# Mutating an antibody Fv against a Bacillus restriction endonuclease

Target, a Bacillus restriction endonuclease (possibly one domain): MNGRQFEEFLSCLYEFFGYKTEVTKGSGDFGADLILKDNNETIIVQAKRYSNKVSLQAVQEIVAAKKYYNANHAWVVTNNYFTAPARKLADANDVLLVDRDLLIKLSAQMNRQNNQQPTNLEQSSY

Starting Fv: VH: QVQLVQSGAEVKKPGASVKVSCKASGYTFTSALIHWVRQAPGQGLEWMGEIYPKSGGTNYNEKFKSRVTMTRDTSTSTVYMELSSLRSEDTAVYYCARLGPILTFNLWGQGTTVTVSS VL: DIQMTQSPSSLSASVGDRVTITCRASQGLKQYPAWYQQKPGKAPKLLIYSNKILQTGVPSRFSGSGSGTDFTFTISSLQPEDIATYYCQQSWDEPPTFGQGTKLEIK

Computed backbone of the complex, before any changes:
Amino acid sequence: MNGRQFEEFLSCLYEFFGYKTEVTKGSGDFGADLILKDNNETIIVQAKRYSNKVSLQAVQEIVAAKKYYNANHAWVVTNNYFTAPARKLADANDVLLVDRDLLIKLSAQMNRQNNQQPTNLEQSSY
Amino acid sequence: QVQLVQSGAEVKKPGASVKVSCKASGYTFTSALIHWVRQAPGQGLEWMGEIYPKSGGTNYNEKFKSRVTMTRDTSTSTVYMELSSLRSEDTAVYYCARLGPILTFNLWGQGTTVTVSS
Amino acid sequence: DIQMTQSPSSLSASVGDRVTITCRASQGLKQYPAWYQQKPGKAPKLLIYSNKILQTGVPSRFSGSGSGTDFTFTISSLQPEDIATYYCQQSWDEPPTFGQGTKLEIK
């Protein structure tokens, strides 16, 4: 799954949870990959499809993007994990971090409802 | 305006059934799980089960599984919770709630009081 | 099922006091619990999700902290409008479960 496919997967996932979603396009997006809306709240999301842990740079970028979009919340979502510096910076800036473990839990909710409860969770892993 | 609006209060006798409705508006009804949570007088919150409005698929708390049925009507954007074989300990406020994308209940109905008395 | 044990069950405090409520999970959570406020006759209202991310419109005097199995909810300076019952809730494992609640009263 490439980075664009990951963003589209996240868009479907968050629509499953009742959010209106928009996948942004590259240049001029100021580091936000998705915009989620619910009940007049705006959440900007940076999606990271990496083979390595996500560094604090992703948190720096979404903090700046939050100001630009005047968003209520900022999230970084990855199919991997975050470095300790990234977690520390996110805590200081109230950035929600969604790592592989939480993403698997969210995906399992959607997959159970769409495809009958699977007997093998490996098919729903990322 | 994103909201969940529930049916009005009910008074029932032991052994009867009650069916509570929860109408969604302001978001795509078929997209999100709706959960049911009840609260007996002076007590805490107790999860009863969930329904996925798109498929009608359900998952119930084992405590209630033999007596609870959750359904939906997509044409009216409404979910229903029916509890049968009512007992006095089923006297409670019944809430519907939407589960949000960080696994928290970010939208609640106003609650429906069900009183079971002989 | 993950059990959430909340303490104290009730609490009286004066306006301006720092109030602390604890919630213990029966096993480690990889996601911090949510905290809800419920006023008499009303549905629960989500205040805090994750460790300290406040819902829009929630005053900054509310905060959450902790990790693993032990979590704390704090009101830094109690206000009269904070009279309510407070609940912690986890959804890390199904089914979602709530603490028993803490009823907060003003002296």
């Amino acid at each position: 799954m490439n980075g664009r496919q990951f963003e589209e997967f996240l868009s479907c996932l968050y629509e499953f949870f009742g959010y209106k979603t928009e996948v942004t396009k590259g240049s001029g997006d100021f580091g936000a990959d998705l915009i989620l809306k619910d009940n007049n709240e705006t959440i900007i999301v940076q999606a990271k499809r990496y083979s390595n842990k996500v560094s604090l740079q992703a948190v720096q970028e979404i903090v700046a993007a939050k100001k630009y979009y005047n968003a209520n919340h900022a999230w970084v979502v990855t199919n991997n994990y975050f470095t300790a510096p990234a977690r520390k910076l996110a805590d200081a800036n109230d950035v929600l971090l969604v790592d592989r473990d939480l993403l698997i839990k969210l995906s399992a909710q959607m997959n159970r409802q769409n495809n009958q409860q699977p007997t093998n969770l490996e098919q729903s892993s990322y | 305006q994103v909201q969940l609006v529930q049916s009005g209060a009910e008074v029932k006798k032991p052994g009867a059934s009650v069916k509570v409705s929860c109408k969604a508006s302001g978001y795509t009804f078929t997209s999100a799980l709706i959960h049911w949570v009840r609260q007996a007088p002076g007590q805490g919150l107790e999860w009863m089960g969930e329904i996925y409005p798109k498929s009608g698929g359900t998952n119930y708390n084992e405590k209630f599984k033999s007596r609870v049925t959750m359904t939906r009507d997509t044409s009216t954007s409404t979910v229903y919770m029916e509890l049968s074989s009512l007992r006095s300990e089923d006297t409670a406020v019944y809430y519907c709630a939407r589960l949000g994308p960080i696994l928290t209940f970010n939208l609640w109905g106003q609650g429906t009081t069900v009183t079971v008395s002989s | 099922d993950i059990q959430m044990t909340q303490s104290p069950s009730s609490l009286s405090a004066s306006v301006g006091d720092r109030v602390t409520i604890t919630c213990r999970a029966s096993q480690g959570l990889k996601q911090y619990p949510a905290w809800y406020q419920q006023k008499p006759g009303k549905a629960p209202k989500l205040l805090i999700y994750s460790n300290k991310i406040l819902q829009t419109g929630v005053p900054s005097r509310f905060s959450g902290s902790g990790s693993g199995t032990d979590f704390t909810f704090t009101i830094s300076s109690l206000q009269p409008e904070d009279i309510a019952t407070y609940y912690c809730q986890q959804s890390w494992d199904e089914p979602p479960t709530f603490g028993q609640g803490t009823k907060l009263e003003i002296k």

The starting Fv contacts the target's Y14–F17 helix, the helical stretch from D101 to Q113, and strand residues including D38, H73, W75 and L96. Binder residues carry HC (heavy chain) or LC (light chain) and are numbered sequentially along each chain; residues without a prefix are the target's.

No binder here has been made or assayed, and all structures and binding effects are predicted. Each step is applied to, and compared with, the best design so far, called the reference.

## 1. HC G100N, P101E and L103K

Under these CDR-H3 mutations, predicted affinity falls sharply. HC E101 puts a carboxylate among Y14, F17, Y19 and W75, where proline sat. HC K103 keeps the leucine's contact with L106 but loses F17 and Q109, while HC N100 only grazes F17 and Y19. Placing charges against nonpolar surface is the likely cost.

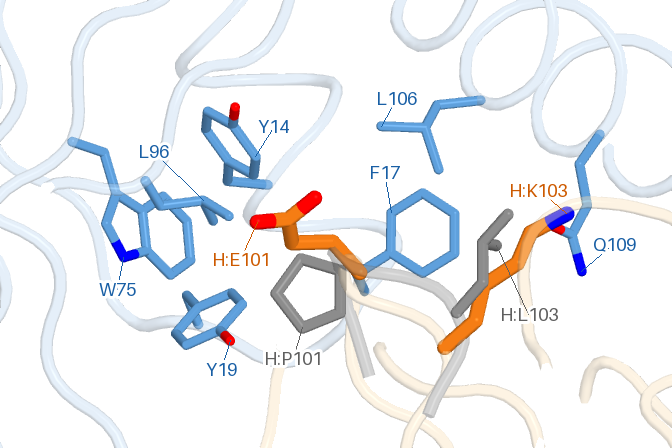
HC P101E and L103K near target Y14, F17, Y19, W75 and L106, with old side chains gray, new ones orange and target residues blue. Throughout, dashed lines are the polar contacts of just the one model drawn; the text follows the consensus of the predictions, so the two can differ.

## 2. HC S31K and L99Q, LC K52R

With these mutations, predicted affinity improves, and all three enter the reference. In CDR-H1, HC K31 trades a hydrogen bond to the E15 backbone for packing and a backbone hydrogen bond with G18. HC Q99 hydrogen-bonds to Q109, which leucine only brushed, and LC R52 settles against D91. Any of these may contribute, and the gain comes despite losing the HC R98–D38 salt bridge.

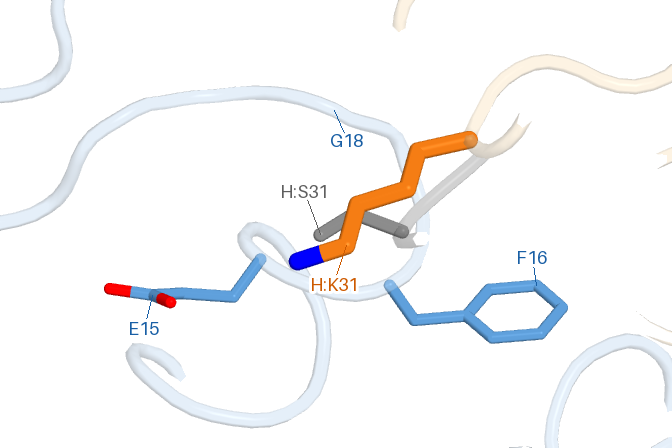
HC S31K beside target E15, F16 and G18.

## 3. HC S55R and G57Y

Introduced into CDR-H2, this pair strongly impairs predicted binding. HC R55 loses the serine's hydrogen bond to Q113, while HC Y57 rests on Q113 and Q116, which glycine hardly reached. The binder shifts, and HC Y52 loses its bond to the F16 backbone. Two bulky side chains may be more than this loop can accommodate.

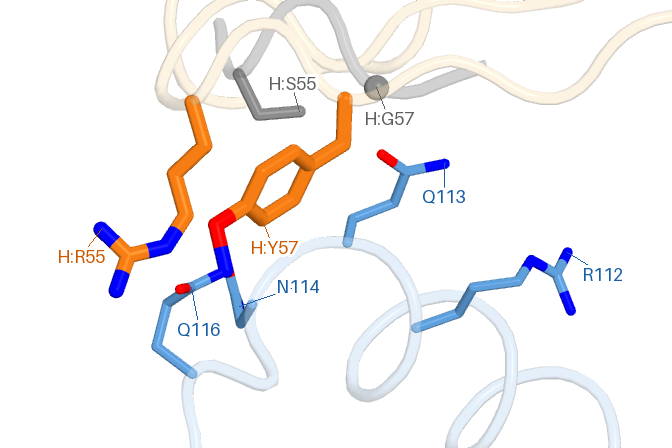
HC G57Y and S55R near target R112, Q113, N114 and Q116.

## 4. HC Y52W and I102T

Here modelled binding is diminished. Tryptophan lacks the tyrosine hydroxyl, and HC W52 gives up the hydrogen bond and packing with F16, lying instead along Q109, R112 and Q113. In CDR-H3, HC T102 touches W75 where isoleucine covered L96 and L102. The binder also moves, so the two effects cannot be separated.

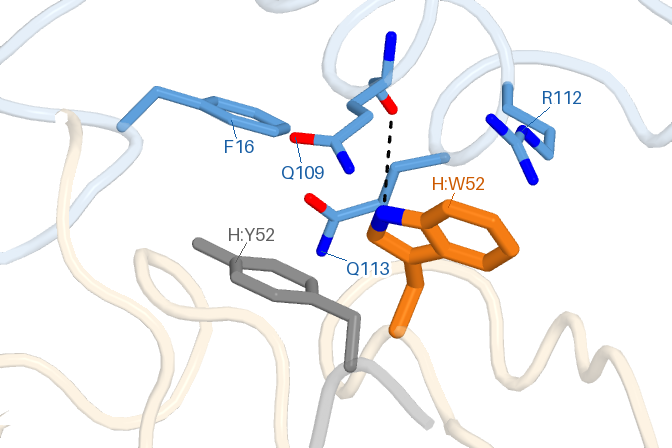
HC Y52W with target F16, Q109, R112 and Q113.

## 5. HC K54L and LC R52H

The predicted verdict on this pair is neutral, and the reference stands. HC L54 drops the lysine's contact with S125, near the target's C-terminus. In CDR-L2, LC H52 still lies against D91 and adds a hydrogen bond to it. Either both changes matter little or they offset each other.

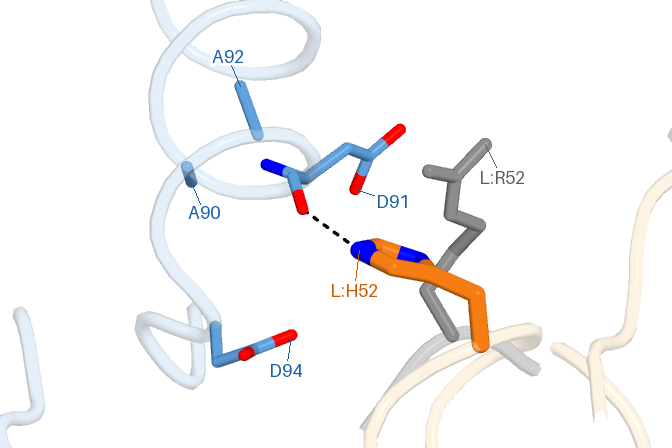
LC R52H beside target D91 and D94.

## 6. HC G56V and LC E94D

Computed binding worsens with these mutations. In CDR-L3, aspartate is one methylene shorter than glutamate, and LC D94 loses the salt bridge to R112. That lost reach is a plausible cause. HC position 56 has no lasting target contact with either residue, although valine could restrict a loop conformation that glycine allows.

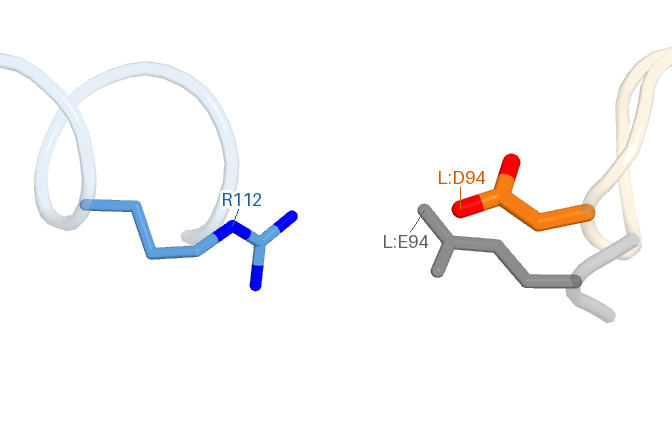
LC E94D and target R112.

## 7. HC G57N and LC I53F

Under this pair, predicted affinity goes down. HC N57 gains a hydrogen bond to Q113, and LC F53 extends the isoleucine's contact with L96 to D94 and V95. These local gains do not explain the result. Losses elsewhere may, including HC Y52 with the F16 backbone and HC I102 with L102.

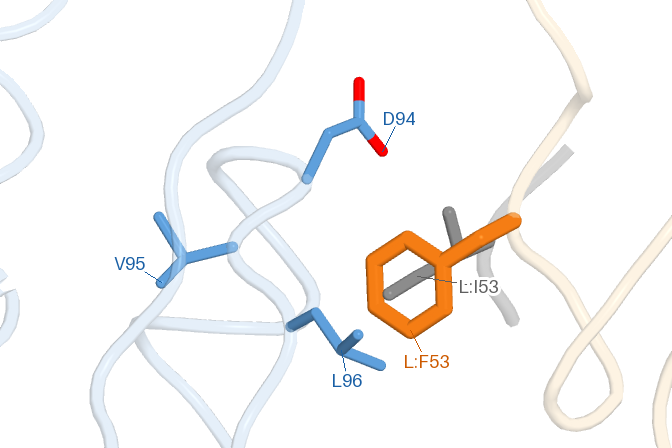
LC I53F against target D94, V95 and L96.

## 8. HC Y52R and LC E94D

Predicted affinity is lower than in the reference. HC R52 still touches F16 but hydrogen-bonds to the backbone of M110 instead, and brings its positive charge alongside R112. LC D94 pairs with K105 in place of R112, and the binder repositions. New polar bonds apparently fail to make up for the original arrangement.

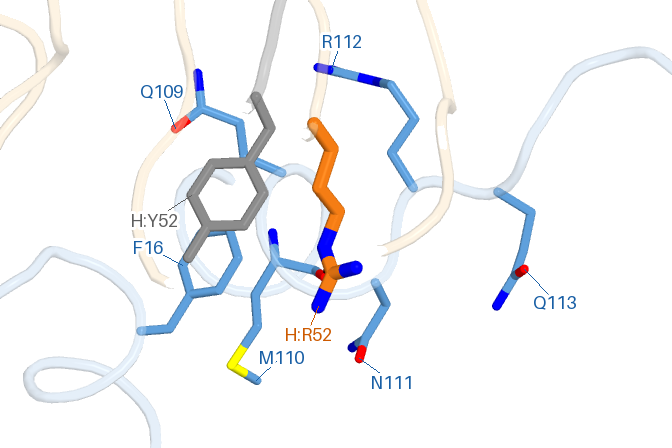
HC Y52R among target F16, M110, R112 and Q113.

## 9. HC L103R and LC R52K

These mutations impair predicted binding. Leucine at HC 103 lies against L102, K105 and L106; arginine keeps L106 and reaches Q109, but places a positive charge near K105. LC K52 exchanges packing on D91 for a bond to its backbone. Together with step 1, this suggests that HC 103 suits a nonpolar side chain better than a cation.

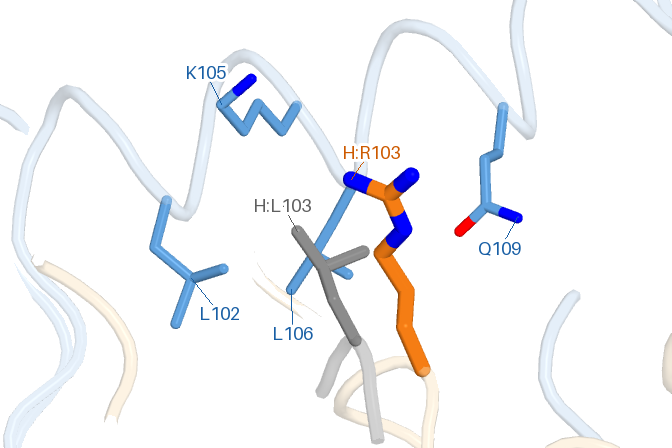
HC L103R near target L102, K105, L106 and Q109.

## 10. HC Y52K and T58F

Here expected binding is weakened. HC K52 hydrogen-bonds to the backbone of Q109, M110 and R112, replacing the tyrosine's bond to F16. HC F58 merely skims N115, as threonine did Q116. All three replacements of HC Y52 accompany a displaced binder and a loss, suggesting that tyrosine helps seat CDR-H2, though none is tried alone.

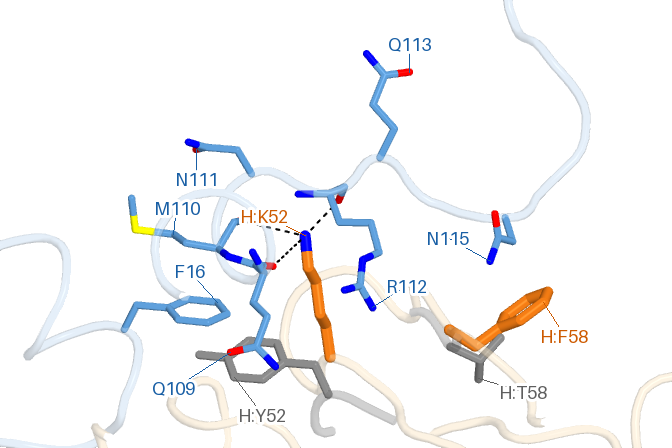
HC Y52K and T58F near target F16, Q109, M110, R112 and N115.

## 11. HC K54R and Q99L, LC W92Y

The predicted verdict is a loss. HC R54 leaves S125 to bond with Q113 and N114, but HC L99 cannot keep the hydrogen bond to Q109. The smaller ring of LC Y92 retains K105 and loses D101. The binder shifts and the HC E50–R112 salt bridge breaks, so several losses may outweigh the arginine's new bonds.

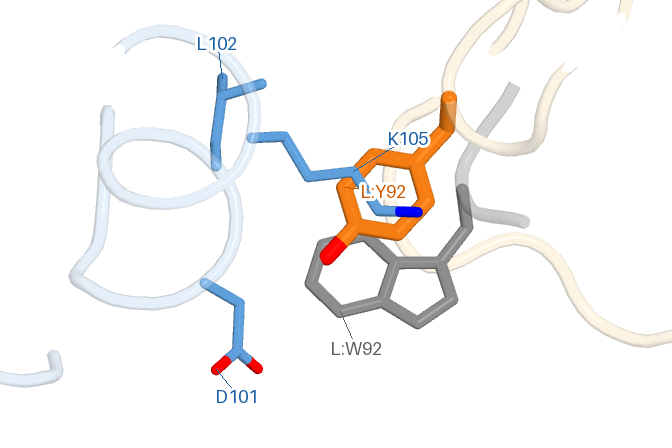
LC W92Y beside target D101, L102 and K105.

## 12. HC A32G and I102T

Computed binding improves, and both mutations join the reference. HC G32 forms a backbone-to-backbone hydrogen bond with F16, where the reference's alanine had no stable contact. HC T102 loses L102 and only grazes L96. As the binder resettles, HC Y52 loses its F16 hydrogen bond and gains packing on Q109 and R112. HC I102T also appears in the loss at step 4, so the benefit may depend on this overall fit.

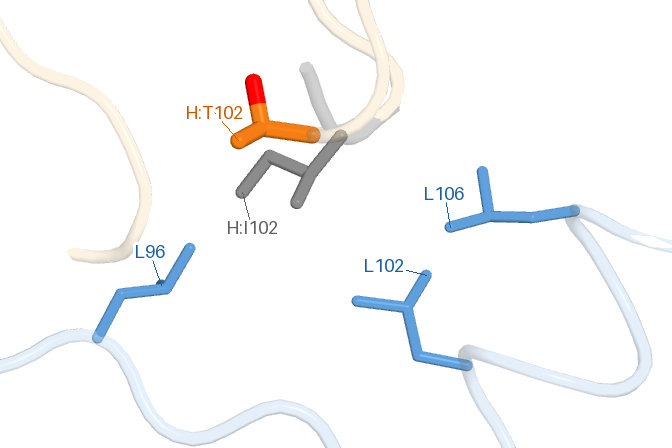
HC I102T near target L96, L102 and L106.

## 13. HC G32A and K54R

Under this pair, predicted affinity holds steady, and neither mutation is kept. HC A32 preserves the backbone bond to F16, so glycine is not required for it, and adds another to Q113. HC R54 keeps the lysine's packing on Q113 and hydrogen-bonds to Q113 and N114. These bonds may add little because they compete with water.

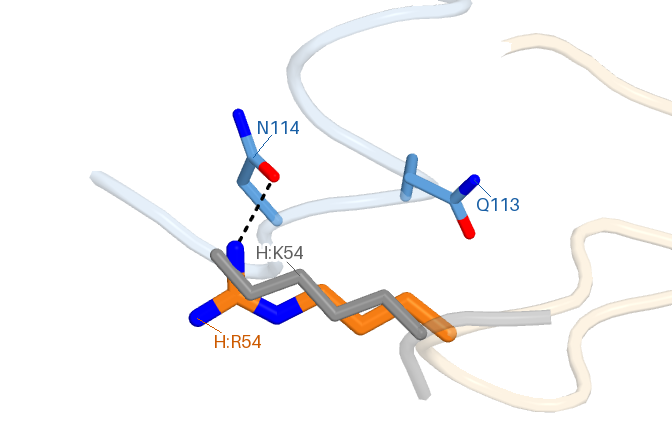
HC K54R with target Q113 and N114.

## 14. HC K31Y and LC T56P

Predicted affinity stays about level with the reference, which is unchanged. HC Y31 keeps the lysine's contact with F16 and adds G18. LC P56, lacking a hydroxyl, loses hydrogen bonds to E41 and H73 and simply rests on E41. New bonds from the HC backbone to Q113 may compensate.

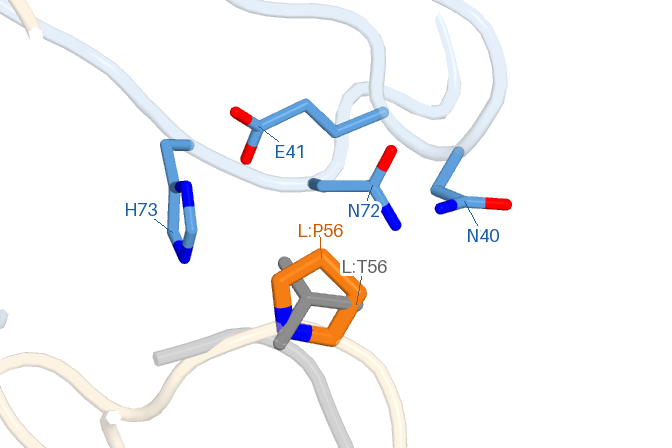
LC T56P beside target E41 and H73.

## 15. LC S50G and L54D

These CDR-L2 mutations have no clear effect on predicted binding and are not retained. The original serine and leucine only brush L96 and H73, respectively, and neither replacement holds a target contact. Both positions appear peripheral. The LC K30–D101 salt bridge also disappears, while HC K31 gains contacts with E15 and G18.

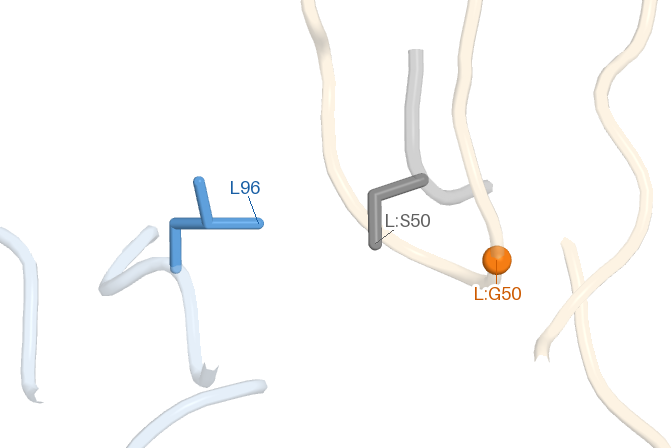
LC S50G near target L96.

## 16. HC G57D and G100R

Here modelled binding is enhanced, and both mutations pass into the reference. HC D57 forms a salt bridge with R112, where glycine made no stable contact. HC R100, replacing a glycine that just reached F17, lies along Y19, hydrogen-bonds to it and to the F17 backbone, and pairs with D38. Charge complementarity plausibly helps at both positions, since the uncharged replacements in steps 1, 3 and 7 cannot form these bridges. Neither mutation is isolated.

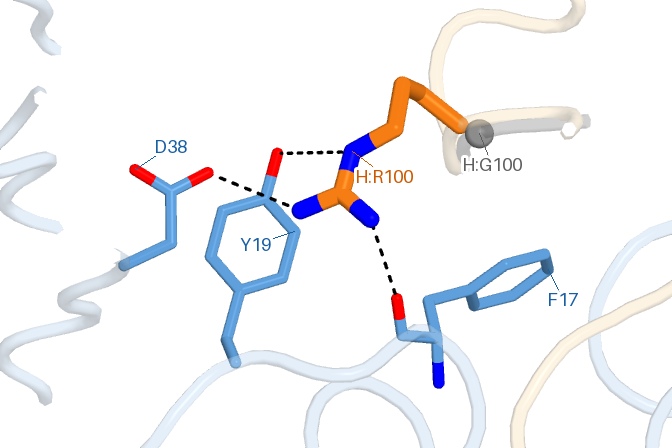
HC G100R with target F17, Y19 and D38.

## 17. HC L33I and LC Q31L

The predicted verdict is little change, so the reference stands. HC I33 keeps the leucine's contact with Q109 and adds F16, while LC position 31 remains at the fringe of L102. The HC E50–R112 and LC R52–D91 salt bridges are lost, possibly cancelling the added packing.

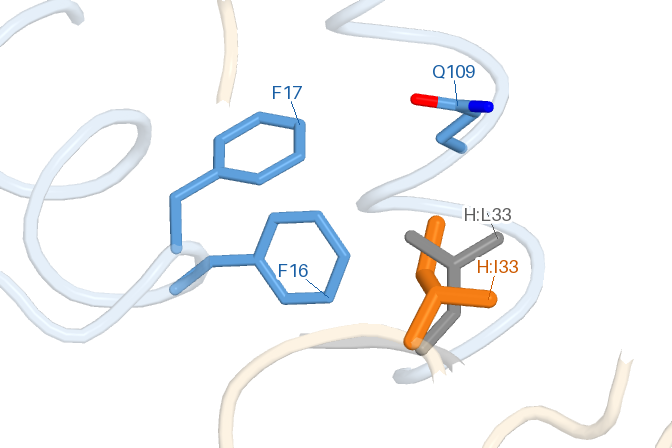
HC L33I near target F16, F17 and Q109.

## Best design and what the target favors

The best design comes from step 16 and carries HC S31K, A32G, G57D, L99Q, G100R and I102T with LC K52R. Its interface is modelled with confidence, and it is predicted to bind far better than the starting Fv.

Final Fv: VH: QVQLVQSGAEVKKPGASVKVSCKASGYTFTKGLIHWVRQAPGQGLEWMGEIYPKSGDTNYNEKFKSRVTMTRDTSTSTVYMELSSLRSEDTAVYYCARQRPTLTFNLWGQGTTVTVSS VL: DIQMTQSPSSLSASVGDRVTITCRASQGLKQYPAWYQQKPGKAPKLLIYSNRILQTGVPSRFSGSGSGTDFTFTISSLQPEDIATYYCQQSWDEPPTFGQGTKLEIK

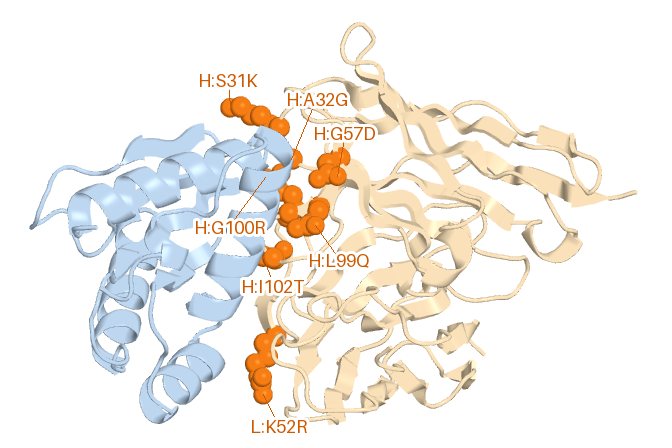
The final complex, with the target pale blue, the binder pale orange and side chains that differ from the start as orange spheres.

The predictions favor a nonpolar center: HC P101 against Y14, F17, Y19, W75 and L106, HC L103 against L102 and K105, and LC W92 across D101, L102 and K105. Beside it, they favor tyrosine at HC 52, glutamine at HC 99 to bond with Q109, and a small residue at HC 32, whose backbone meets F16. Around the rim, they favor complementary charges: HC R100 for D38, HC E50 and D57 for R112, and LC R52 for D91.

They disfavor charges at HC 101 and 103, replacing HC Y52, bulk at HC 55 and 57 together, and shortening LC E94, although its salt bridge is absent from the final model. Extra contacts at the edge do not reliably improve predicted affinity. Because every step combines mutations, each of these preferences is an inference.